# A minibinder against a GNAT superfamily N-acetyltransferase

The target is a GNAT superfamily N-acetyltransferase from Actinomycetota.

Target sequence: MHTIRDLLSDGRQPGPEDVVPREPGPGDLGWIVQRNAALYAAEYGGNADYEGLVARIVADDAQDHDRALERVWIAESDGRPVGSVMCVRDEAPATARLRLLLVEPDARGLGIGDRLVTAVVGFARGAGYRDLVLWTNDVLSAARRVCRRHGFDLVAEKPHRSFGRDLVGQDGRLSLDAGIRG

Starting binder sequence: SIVDELFDELMEELRKNPNLSALESYDIFKEFKKKLREKGMTREDFDYFKDLGEENLPEKMYPYLLMVFGIF

Every statement about binding rests on a computed assessment of the interface, and the structures too are predicted rather than measured.

## The binder's C-terminal loop and second helix

The first trial changes the binder's Gly70 to Ala and is predicted to leave binding unchanged, so the starting design remains the reference, the best design so far. Glycine, in the C-terminal loop, only grazes the target's Arg97 and Arg99. Alanine rests against the target's Trp135, but its methyl group apparently adds little.

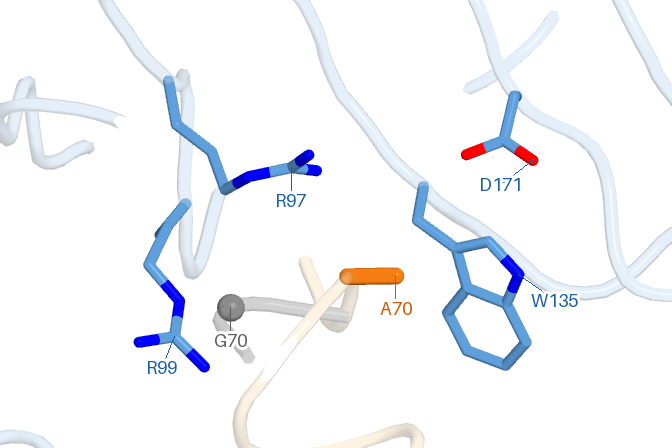
Gly70 to Ala near the target's Arg97, Arg99 and Trp135, with the old side chain gray, the new one orange and target residues blue. Throughout, dashed lines are the polar contacts of just the one model drawn; the discussion ignores those that don't recur across predictions.

Changing Lys30 to Arg in helix 2 makes no predicted difference and is not retained. The lysine forms a salt bridge with the target's Asp60 while lying near its like-charged Arg56. Arginine preserves the charge, but its placement is uncertain.

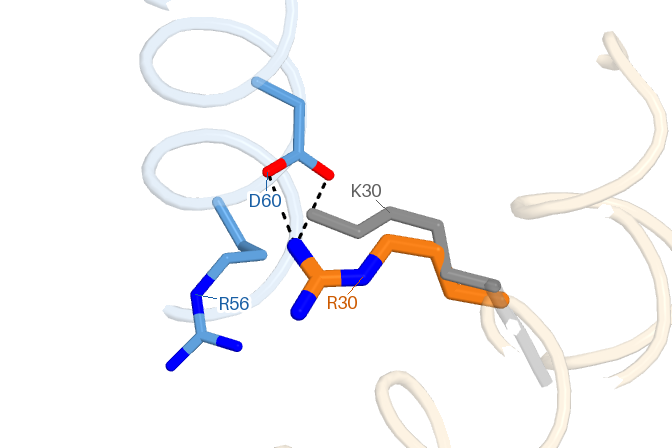
Lys30 to Arg, with the target's Arg56 and Asp60.

With the terminal Phe72 changed to Lys, predicted binding again holds level and the reference stands. The ring lies against the target's Tyr50 and Leu100, whereas lysine leans on its Trp135. Lysine's long aliphatic stem may supply enough packing to compensate.

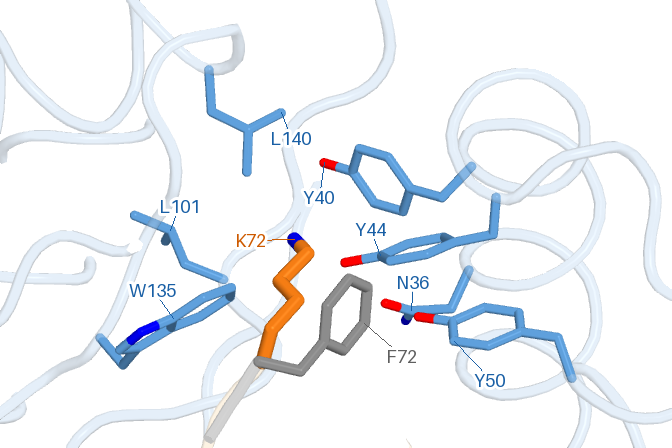
Phe72 to Lys, among target residues including Tyr40, Tyr50 and Trp135.

## Around the target's Glu91 and Arg97

Met41 to Phe, in the loop after helix 2, is predicted neither to improve nor to impair binding and is set aside. Methionine merely brushes the target's Glu91, and phenylalanine brushes Glu91 and Pro93. The position seems too peripheral for a ring to matter.

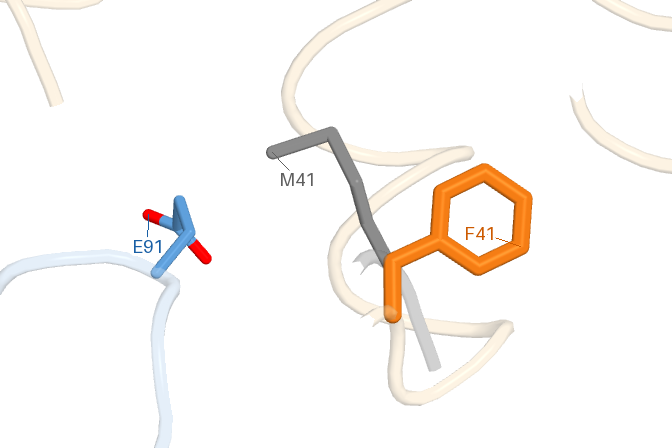
Met41 to Phe, beside the target's Glu91.

The next trial combines Asp27 to Glu with Phe69 to Tyr, and the predicted binding is much the same, so neither is kept. Either acid at position 27 in helix 2 pairs with the target's Arg56. Either ring at position 69 in helix 4 only skims the target's Glu91 and Arg97. Both substitutions conserve the existing chemistry.

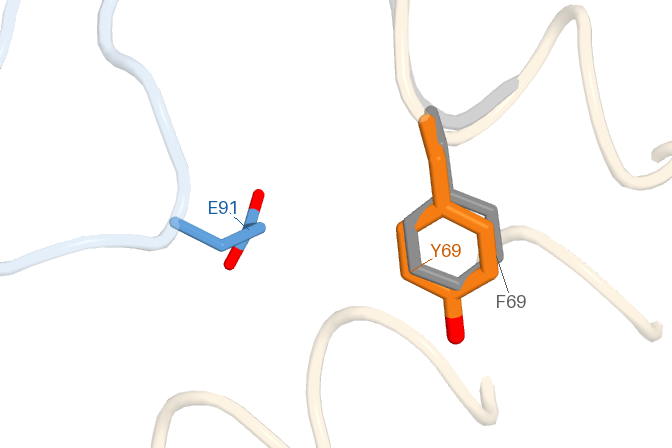
Phe69 to Tyr, beside the target's Glu91.

Together, Lys50 to Arg and Gly70 to Trp are predicted to boost binding, and this design becomes the reference. In helix 3, lysine scarcely reaches the target's Asp171, whereas arginine forms a salt bridge with it. Tryptophan lays a broad ring against the target's Arg97 and Trp135, where glycine offered almost nothing. The binder's Ile71 also gains a backbone hydrogen bond to the target's Arg99. The trial cannot apportion the gain between the substitutions.

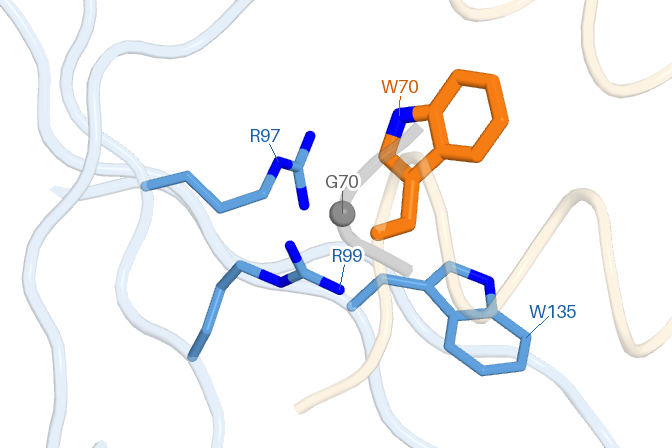
Gly70 to Trp, with the target's Arg97, Arg99 and Trp135.

A design carrying Lys33 to Phe and Phe46 to Asp is predicted to bind worse and is discarded. In the reference, Lys33 of helix 2 forms a salt bridge with the target's Glu91, and Phe46 of helix 3 packs against that same residue. Neither replacement can be placed reliably. Removing a positive partner and introducing an acid near the glutamate could each be costly.

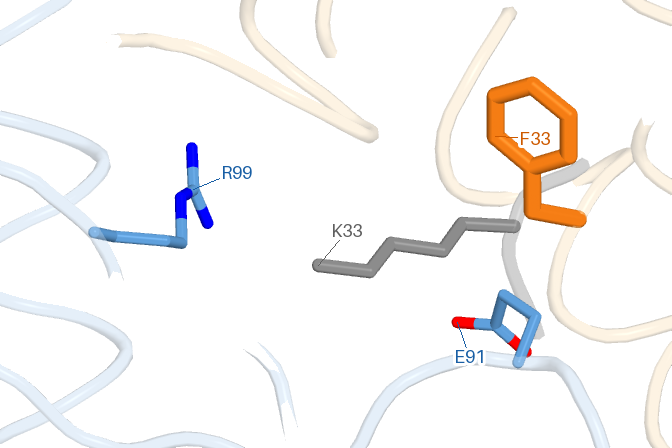
Lys33 to Phe, with the target's Glu91 and Arg99.

## The target's helical face and the strands around Trp135

Tyr26 to Phe in helix 2 has no appreciable predicted effect, and tyrosine stays. Both rings pack on the target's Leu53, Arg56 and Ile57, but only tyrosine hydrogen-bonds to its Asp60. The hydroxyl therefore appears dispensable, although contacts also shift elsewhere and could mask a small loss.

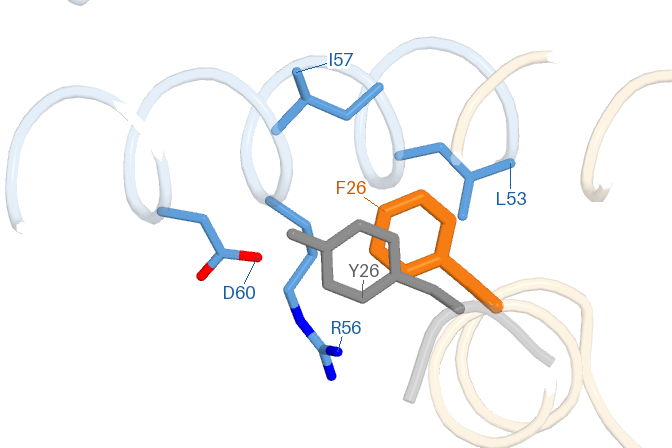
Tyr26 to Phe, against the target's Leu53, Arg56, Ile57 and Asp60.

Glu54 to Ala, made alongside Ile71 to Tyr, is predicted to improve binding, and both enter the reference. Alanine in helix 3 gives up a salt bridge to the target's Lys158 and packing on its His160, and simply rests against Lys158. Isoleucine contributed a backbone hydrogen bond to the target's Arg99; tyrosine instead packs on its Arg97 and Trp135, both good partners for an aromatic ring. Elsewhere the binder's Asp51 loses its bridge to Lys158, and its Arg43 gains one to the target's Asp90. The new ring is a plausible source of the gain, but it is not tested alone.

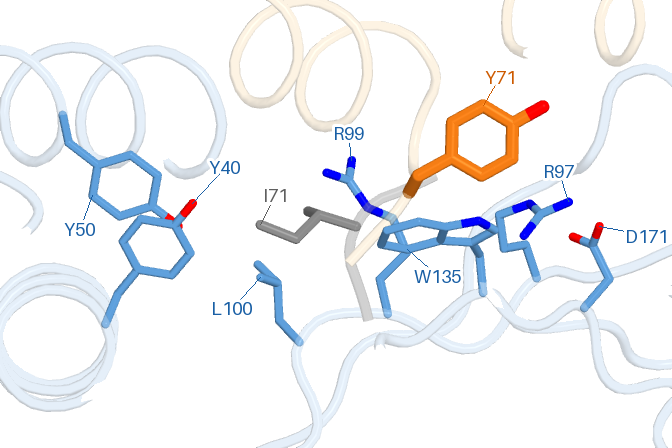
Ile71 to Tyr, among target residues including Arg97, Arg99 and Trp135.

Returning Trp70 to Gly is predicted to boost binding, and the reversion is carried forward. In the current reference, tryptophan lies against the target's Val88 and Arg99, with the binder's Tyr71 occupying its former site. Glycine makes only glancing contact with the target's Arg97 and Arg99. Lost packing does not explain a gain, but the loop may settle more easily without adjacent bulky rings. The value of a large residue here seems to depend on its neighbours.

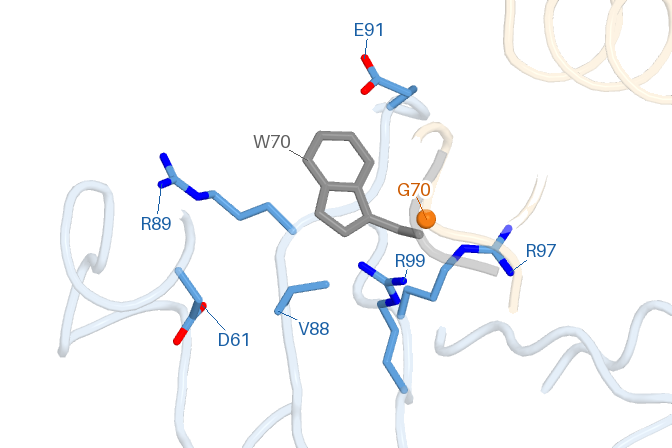
Trp70 to Gly, near the target's Val88, Arg97 and Arg99.

## The target's Arg56 and Asp60

When Tyr26 to Arg is paired with Asp27 to Gln, the design is predicted to bind far worse, and the reference is unchanged. Tyrosine had packed on the target's Leu53 and Arg56 and hydrogen-bonded to its Asp60, while aspartate had paired with Arg56. The new side chains have no dependable modelled position. The pair removes a ring and an acid and introduces a positive charge near the target's arginine, any of which might contribute.

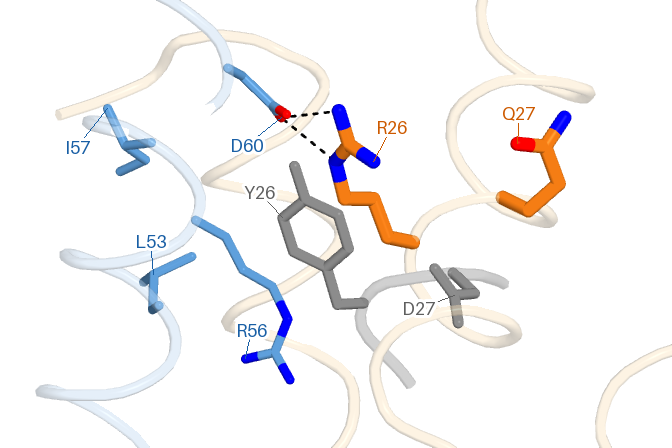
Tyr26 to Arg and Asp27 to Gln, with the target's Leu53, Arg56, Ile57 and Asp60.

Tyr26 to Phe, tried on the present reference, leaves predicted binding about level and is not adopted. The ring keeps its packing on the target's Leu53 and Arg56 while the hydrogen bond to Asp60 disappears. This again suggests that the hydroxyl adds little.

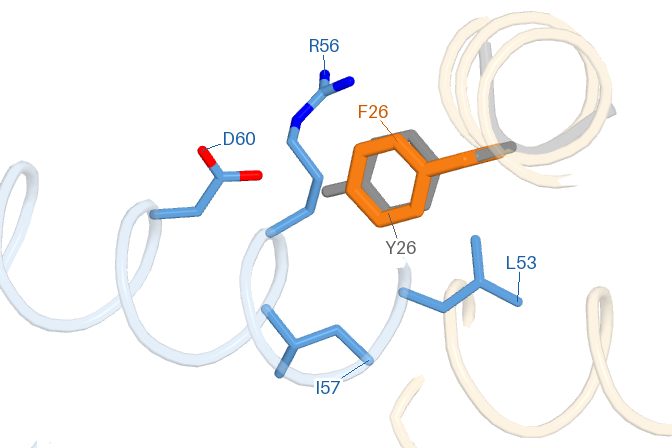
Tyr26 to Phe, with the target's Leu53, Arg56, Ile57 and Asp60.

## The target's Glu91 loop and the surface facing helix 4

Arg43 to Ala in helix 3 is predicted to improve binding, giving a new reference. Arginine forms a salt bridge with the target's Asp90 but also sits close to its Arg97. Alanine loses both interactions and keeps the packing on the target's Glu91 and Ala92. Relief of charge repulsion may outweigh the lost bridge.

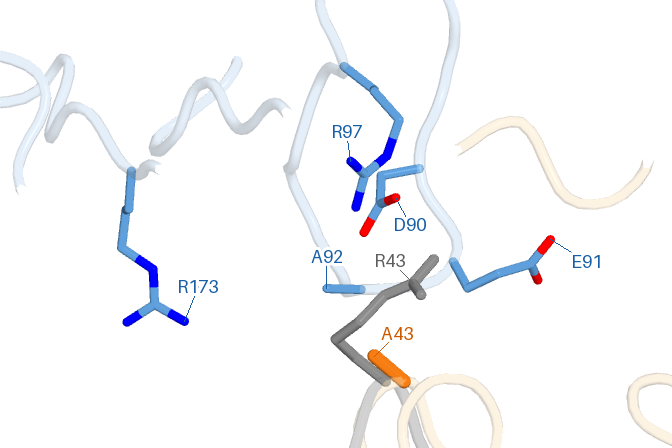
Arg43 to Ala, with the target's Asp90, Glu91, Ala92 and Arg97.

Tyr62 to His and Phe72 to Ile are jointly predicted to diminish binding, and neither is retained. Histidine in helix 4 packs on the target's His160, as tyrosine did. Phe72 by now lies against the target's Tyr40 and Trp135, with a backbone hydrogen bond to its Arg99; isoleucine keeps all but the Tyr40 contact. The binder's Ala54 also leaves the target's Lys158. Reduced packing may be responsible, but lysine was tolerated at position 72 in the starting design, so the loss cannot be pinned on that ring.

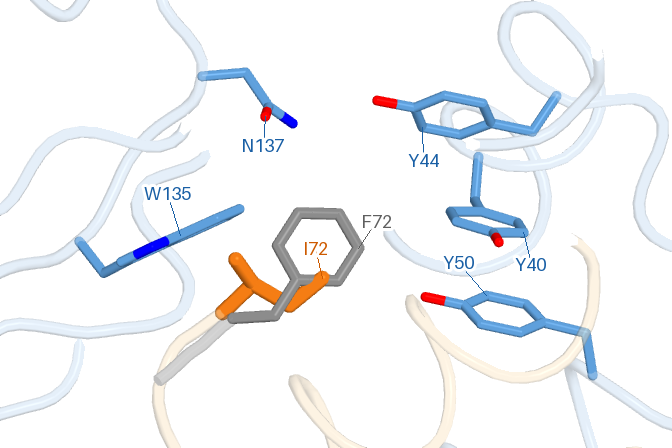
Phe72 to Ile, among target residues including Tyr40, Tyr50 and Trp135.

Combining Arg37 to Ala with Met67 to Trp is predicted to impair binding severely, and the reference stands. Alanine in helix 2 abandons the salt bridge to the target's Glu91 and makes no stable contact. Methionine in helix 4 fits against the target's Tyr50, Leu53, Val54 and Ile57. Tryptophan keeps the backbone hydrogen bond to the target's Arg99 and most of this packing, but loses Val54. The rigid ring may fit less well than a flexible chain, though the missing salt bridge could matter as much.

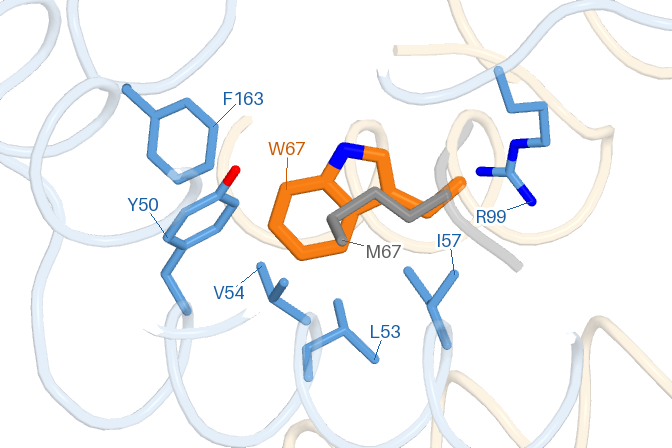
Met67 to Trp, with the target's Tyr50, Leu53, Val54, Ile57 and Arg99.

## What the target asks of a binder

The best design overall is predicted to bind far better than the start, with a confidently modelled interface. It carries Arg43 to Ala, Lys50 to Arg, Glu54 to Ala and Ile71 to Tyr.

Final binder sequence: SIVDELFDELMEELRKNPNLSALESYDIFKEFKKKLREKGMTAEDFDYFRDLGAENLPEKMYPYLLMVFGYF

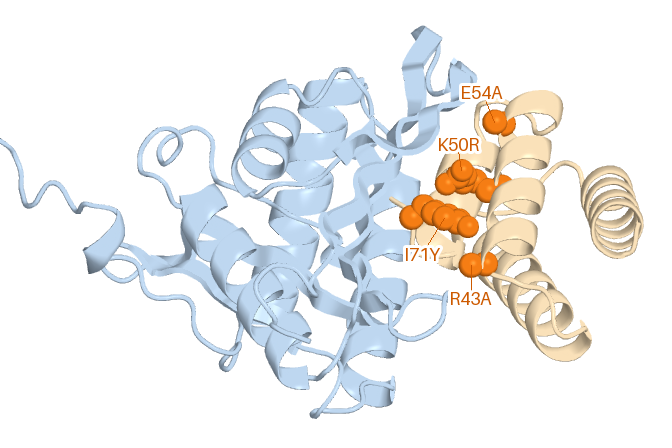
The final complex, with the target pale blue, the binder pale orange and the side chains that differ from the start as orange spheres.

The predictions favor nonpolar packing on the target's helical face around Leu53 and Ile57, supplied by the binder's Met67 and by tyrosine or phenylalanine at position 26. Around the target's Trp135, the favored design places Leu66, Tyr71 and Phe72, with glycine preferred to tryptophan at position 70 once Tyr71 is present.

Complementary charges surround this packing. The binder's Asp27, Glu55 and Glu59 meet the target's Arg56, Lys158 and Arg161, respectively, while its Lys30, Arg37 and Arg50 meet the target's Asp60, Glu91 and Asp171. Not every salt bridge is needed: the predictions favor alanine over arginine at position 43, near the target's Arg97, and accept alanine at 54.

The predictions argue most strongly against losing the binder's ring at 26 together with the acid at 27, and against enlarging Met67 while removing Arg37. They also disfavor Phe33 with Asp46, and His62 with Ile72. Each warning applies to the pair, since none of these substitutions is tested alone.